A histidine on a helix of YkkA, an uncharacterized protein from Bacillus subtilis, stood out in this site, with a cluster of side chains from a 65-residue minibinder gathered around it. Nothing was measured at the bench: all structures and effects on binding were predicted by a model.

The target sequence was: MKDLSIRNDMAPTVSLLYSAVEENSLRLASIVSHMTHSELYYKGRCQTKNSTAQLLHHITNVDIRWVWRIKENRIPDHIEQAYGPMTDESGRLPEPVNQPDLDELLKRHQHVVEKLKSVCFTLTENALNQPLSFEGDTATIRWGIWHMADHNRYHQAHIEALKKEWKQDVAKYER

The starting binder was: MSERALRRVARSLVEDEGDDFDSAEEMAAELAYLLVWVGGEVDKTEEAVSKMYRRILRFIREELA

In silico complex, binder last:
Amino acid sequence: MKDLSIRNDMAPTVSLLYSAVEENSLRLASIVSHMTHSELYYKGRCQTKNSTAQLLHHITNVDIRWVWRIKENRIPDHIEQAYGPMTDESGRLPEPVNQPDLDELLKRHQHVVEKLKSVCFTLTENALNQPLSFEGDTATIRWGIWHMADHNRYHQAHIEALKKEWKQDVAKYER
Amino acid sequence: MSERALRRVARSLVEDEGDDFDSAEEMAAELAYLLVWVGGEVDKTEEAVSKMYRRILRFIREELA
Repeated sequence: MKDLSIRNDMAPTVSLLYSAVEENSLRLASIVSHMTHSELYYKGRCQTKNSTAQLLHHITNVDIRWVWRIKENRIPDHIEQAYGPMTDESGRLPEPVNQPDLDELLKRHQHVVEKLKSVCFTLTENALNQPLSFEGDTATIRWGIWHMADHNRYHQAHIEALKKEWKQDVAKYER
Repeated sequence: MSERALRRVARSLVEDEGDDFDSAEEMAAELAYLLVWVGGEVDKTEEAVSKMYRRILRFIREELA
């Protein structure tokens, strides 16, 4: 039976939101499981798309920034240093440094999900109404946690499209 | 990474996450992970990682003093 976990160690709405993020994190890992290094860094037939590796790094970077917005309403220097900017100098998604393998990219994302979990233990139902600034706009903590799940799912569709294109591309060379 | 930059990020971790850890060693392990594995600041060789960890631990202890 499909369900979302209810945690007694979190406020009820917080538990539901966290469980949505956790569910999408498990789905993400499943979607990318068994990718070879070549598939992980594949940028589409014309090499114009963001690779699965870039998308995994991007999801993690967006997520850690939401964790810190929720926690402190700002991004600390050590986080900015480690994860880098959201876009490179040409406005595209940055390549993850030193072309990490799949296990490392997934470990980075799981580390961030654990940080979210720790923050969620401290949130009350009332705290979810607190507004945050992001990218010239405002959102509640509630919306921010929902967005982490939604944004992850959004890019899962891009990764699924890359998987289909990769399969066709590899089949072309094997004919 | 310069000593000045490393001291700045060590201070940032202590100030913003210090209460999340039970020891300076745990803080240093976290920052070493972030800089080495996520940020790619040094090679992942055992020697380079150990050297980075010891530098980080020194700065964290200085910040906590």

That histidine was target H78. The binder's first helix met it with V9, S12, L13 and E17, while binder R8, D16, E17 and D20 formed salt bridges with target D77, R74, K115 and K71, respectively. On the binder's second helix, L34 and V38 lay against target A82 and Y83, and V38 also touched target R108. Each variant was built on the working design, meaning the best one so far, and compared with it.

The first variant combined A5K, V9I and F59L, and predicted affinity increased. On the first helix, A5 had made no steady contact, whereas the longer lysine hydrogen-bonded to target Q81. Isoleucine at position 9 kept valine's packing against target H78 and Q81 and, with its extra carbon, also reached D77. Position 59, on the third helix, stayed off the interface. The added reach at positions 5 and 9 was a plausible cause, though no change was tested alone. All three entered the working design.

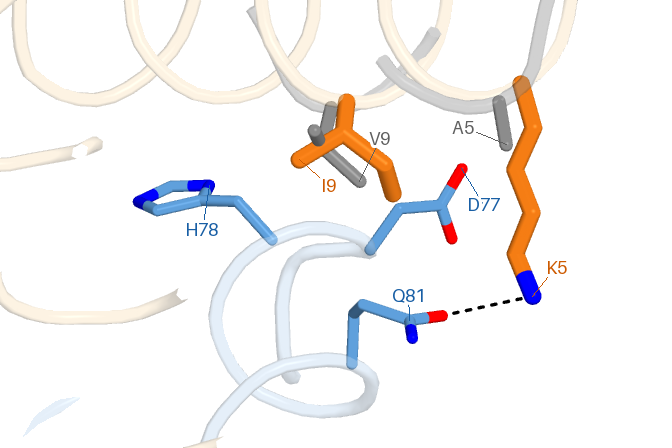
Binder changes V9I and A5K beside target D77, H78 and Q81, with old side chains in gray, new ones in orange and target residues in blue. Here and below, any dashes link polar atoms that lie close in one sampled model; the text goes by what most predictions agree on, which may be fewer bonds.

With M1T and V38F, the modelled interaction became much weaker. Threonine at the binder's tip lost methionine's contact with target Q81. Phenylalanine still lay against target A82, Y83 and R108, but on the first helix I9 lost its packing with target D77, and S12 with D77 and H78. The bulky ring may have shifted the binder, although M1T could have shared the blame. Neither change was kept.

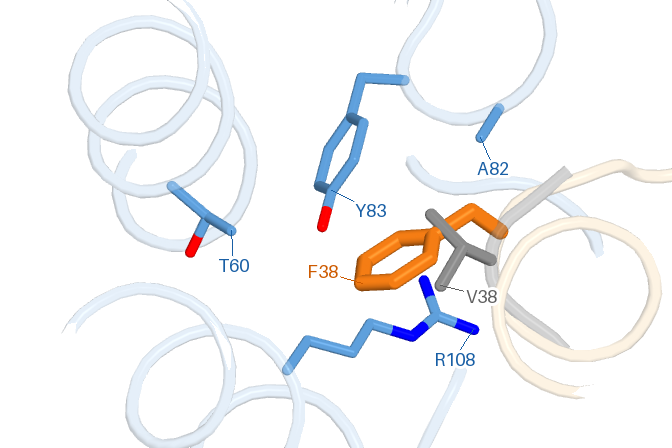
Binder V38F with target T60, A82, Y83 and R108.

D16E, E30M and V38M together were strongly disfavored by the calculation. The model could not place this binder reliably, so there were no new contacts to read. Beforehand, D16 had paired with target R74, E30 had engaged target H111 and K115, and V38 had sat against target A82, Y83 and R108. Lengthening the first, removing the charge of the second or enlarging the third could each have mattered. The working design stayed as it was.

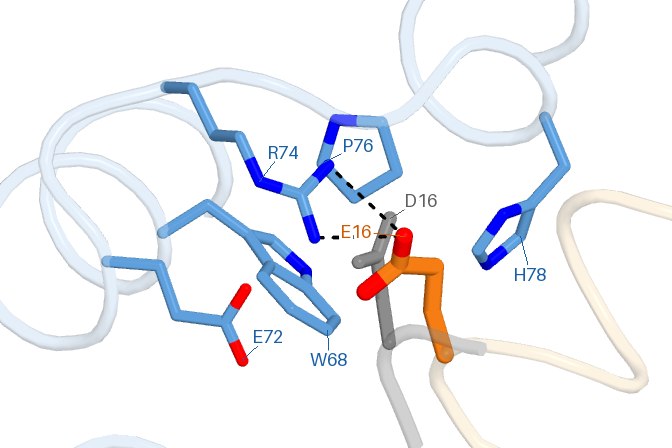
Binder D16E with target W68, E72, R74, P76 and H78.

V38I, tried alone, decreased predicted affinity. Isoleucine touched the same target residues as valine, but nearby on the second helix, Y33 lost contact with target H111 and L34 with target Y83. In this setting, even one added carbon seemed enough to disturb how the helix lay. Valine was retained.

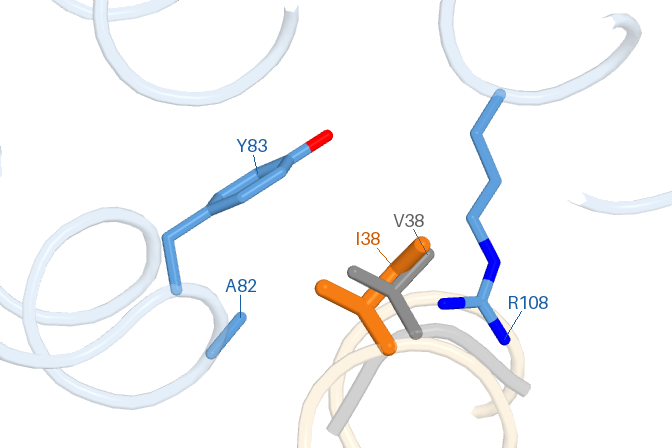
Binder V38I with target A82, Y83 and R108.

L13F, on the first helix, left predicted affinity essentially unchanged. The ring rested against target H78 as leucine had, but the backbone hydrogen bond to that histidine disappeared. Binder Y33 gained contacts with target E104 and K107, while binder S12 lost its packing and E30 its salt bridge to target K115. Gains and losses may have cancelled, and the change was set aside.

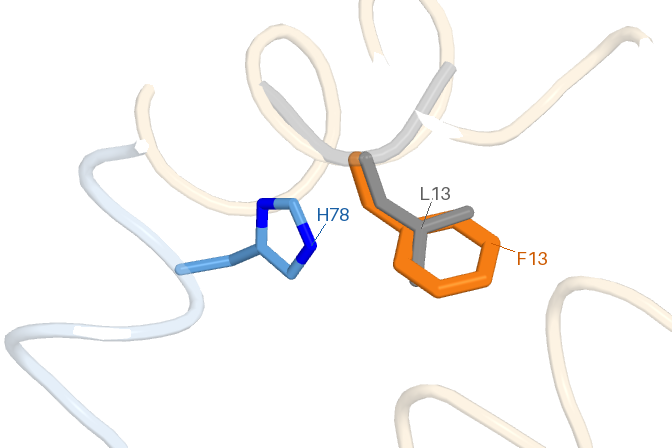
Binder L13F beside target H78.

The pair V38W and G39W made the design far less likely to bind, by the model. No dependable bound arrangement emerged. Valine had fitted against target A82, Y83 and R108, and glycine had only grazed target A82 and V97. Adjacent tryptophans probably demanded more room than this close approach of the second helix allowed. Both were discarded.

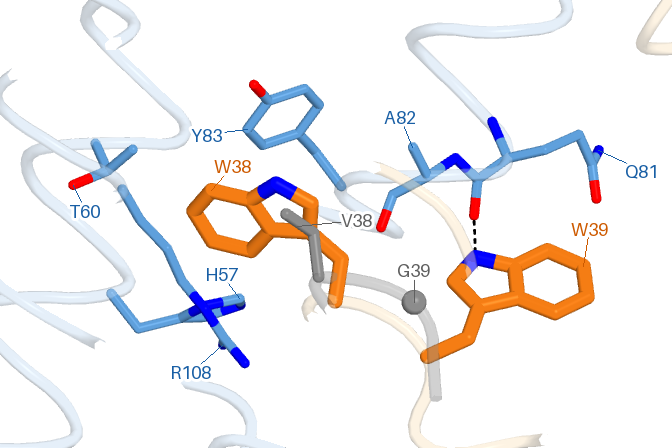
Binder V38W and G39W with target H57, T60, Q81, A82, Y83 and R108.

A variant carrying R4E, E15R and V38I was favored by the calculation. Neither position 4 nor position 15, both on the first helix, held a steady target contact before or after its charge was reversed. I38 kept valine's partners. Elsewhere, binder Y33 gained a hydrogen bond to target E104, L35 met target Q81 and K44 met target N98, while binder R8 and E30 lost their salt bridges and E30 its hydrogen bond.

Because V38I alone had been disfavored on the same working design, one or both charge reversals evidently made the difference, perhaps by altering how the helices settled. Direct contacts did not explain it. All three changes were carried forward.

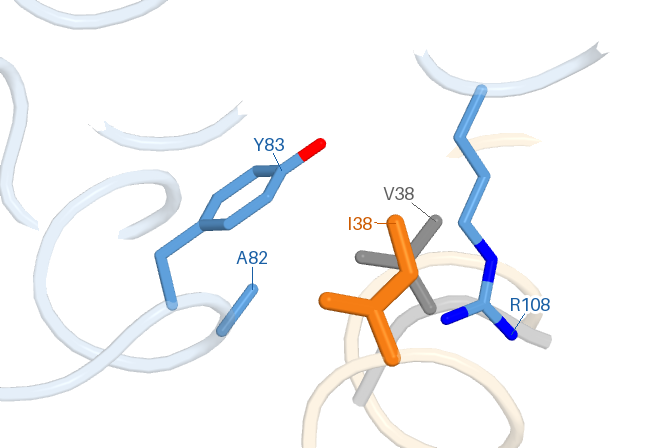
Binder V38I among target A82, Y83 and R108.

M1L and I38Q came next, and predicted affinity fell sharply. The model found no trustworthy placement for the binder. M1 had touched target Q81, and I38 had covered the patch formed by target A82, Y83 and R108. Burying a polar amide against a methyl group and an aromatic ring is usually costly, which made glutamine the likelier culprit, though it was not tested separately. The variant was dropped.

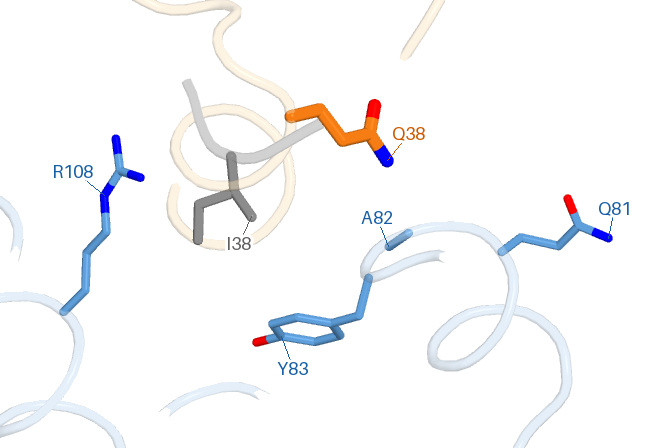
Binder I38Q with target Q81, A82, Y83 and R108.

After D20M, the modelled interaction was about as strong as before. This first-helix aspartate had formed a salt bridge with target K71, whereas methionine merely brushed K71 and K115. Binder R8 regained its pairing with target D77 and Y33 packed against target E104, but binder R15 drew near the similarly charged target R74. The K71 bridge appeared dispensable, or at least easy to offset. Aspartate stayed.

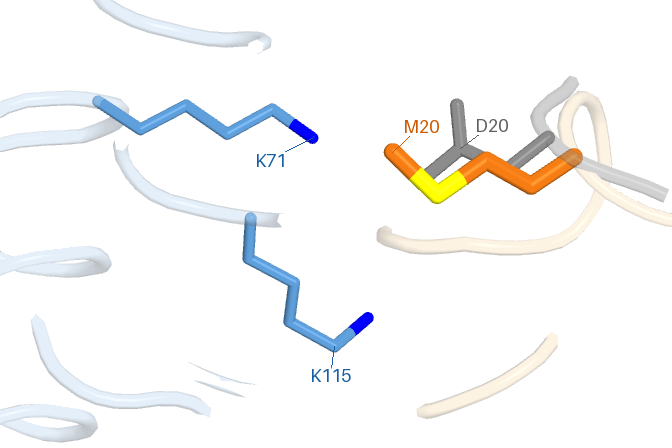
Binder D20M with target K71 and K115.

D20Y, at the same position, was expected to hurt slightly. Tyrosine lay along target K71 and hydrogen-bonded to it, replacing the charge pair. Again binder R8 paired with target D77, and R15 approached target R74. Since methionine had also removed the charge without a clear cost, the lost salt bridge alone did not explain the small decline. The change was not adopted.

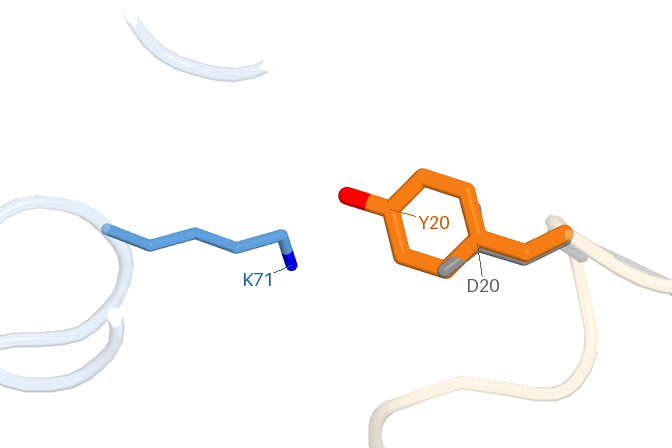
Binder D20Y beside target K71.

L13F was then tried on the current working design, and the modelled interaction grew stronger. This time phenylalanine kept both the packing and the backbone hydrogen bond with target H78, and binder R8 recovered its salt bridge to target D77. These features apparently outweighed the loss of S12's packing against H78 and the approach of binder R15 and D16 to like charges on target R74 and E72. The same change had been neutral before R4E, E15R and V38I were present, so its value depended on the surrounding sequence. F13 joined the working design.

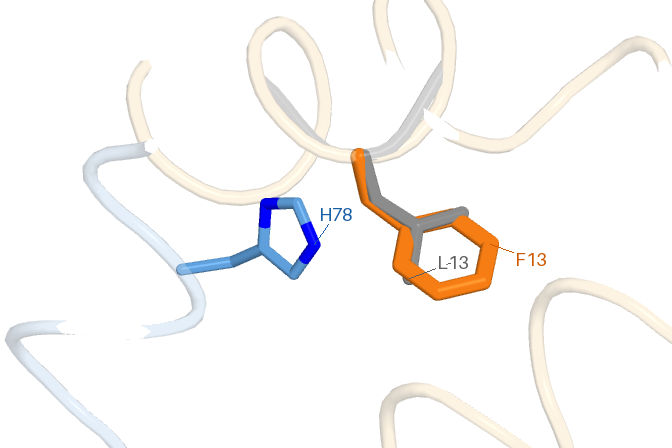
Binder L13F next to target H78.

D16E on its own made no appreciable difference to predicted affinity. Glutamate preserved aspartate's packing against target W68 and P76, its salt bridge with R74 and its closeness to the acidic E72, and it also reached H78. Binder R15 moved clear of target R74, but F13 lost its backbone hydrogen bond and I38 its contact with target A82. Either acid seemed to serve, suggesting that D16E alone had not caused the earlier setback with E30M and V38M. D16 remained.

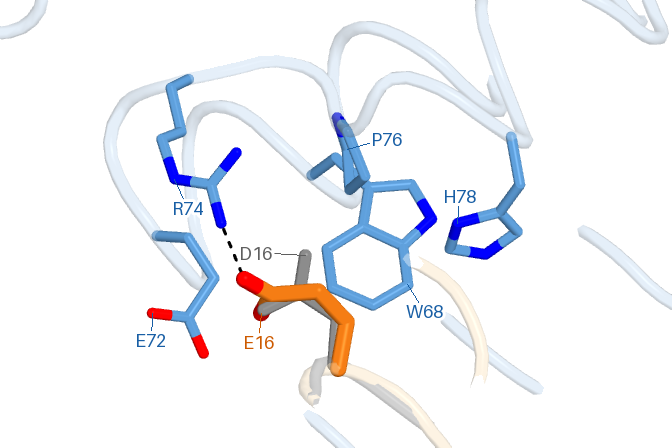
Binder D16E among target W68, E72, R74, P76 and H78.

Y33W with I38M was expected to hurt considerably. Tyrosine had hydrogen-bonded to target E104 and R108; tryptophan, lacking the hydroxyl, leaned on target H111 instead. Methionine kept isoleucine's partners, yet binder L34 lost target A82, and M1 and L35 lost target Q81, despite new contacts from binder S12, D20 and E30. The missing hydrogen bonds, a longer and more flexible chain at position 38, or both could have been responsible. Both changes were rejected.

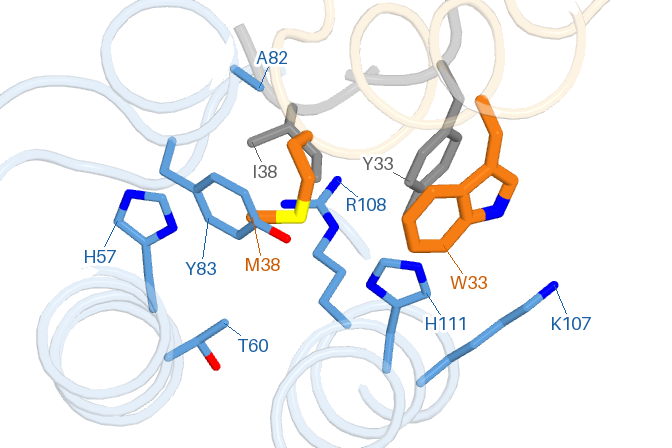
Binder I38M and Y33W with target H57, T60, A82, Y83, K107, R108 and H111.

W37F and K44P made the design more likely to bind, by the model. On the second helix, F37 kept the hydrogen bond to target R108, which ran through the backbone and did not require tryptophan. In the following loop, proline touched target N98 as lysine had, while binder L34 lost its contact with target A82. The contacts did not account for the gain. Proline may have stiffened the loop, or the smaller ring may have fitted more easily. Both changes were kept.

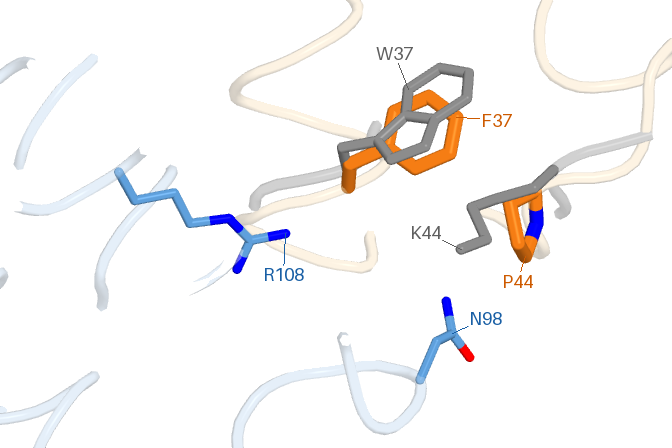
Binder W37F and K44P with target N98 and R108.

That variant was the best overall, with a confidently modelled interface and a predicted affinity far above the start. It carried R4E, A5K, V9I, L13F, E15R, W37F, V38I, K44P and F59L.

Its sequence was: MSEEKLRRIARSFVRDEGDDFDSAEEMAAELAYLLVFIGGEVDPTEEAVSKMYRRILRLIREELA

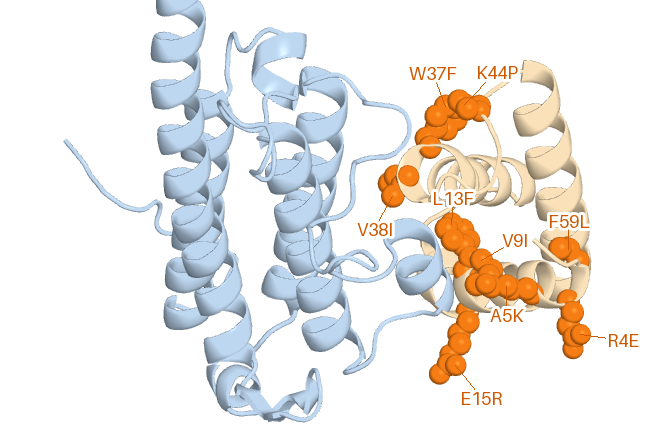
The whole final complex, with the target in pale blue, the binder in pale orange and side chains that differ from the start as orange spheres.

Taken together, the predictions favored a first helix that surrounded target H78 with hydrophobic side chains at binder positions 9 and 13 and hydrogen-bonding ones at 12 and 17. In the best design, acids at 16 and 17 lay against target W68 and paired with R74 and K115, and a lysine at 5 reached target Q81. Either acid was tolerated at 16, and position 20 did not need its charge.

On the second helix, the favored design offered a tyrosine at 33 to target E104 and R108, a backbone hydrogen bond from F37 to R108, and another from G39 to target A82, with proline in the loop beyond. Against target A82, Y83 and R108, the predictions favored a compact, branched hydrophobic residue at binder position 38: valine, or isoleucine when accompanied by the charge reversals at 4 and 15. Every variant with an aromatic, long or polar residue at 38 was strongly disfavored, and although each carried other changes too, those were the side chains the calculations most consistently argued for avoiding.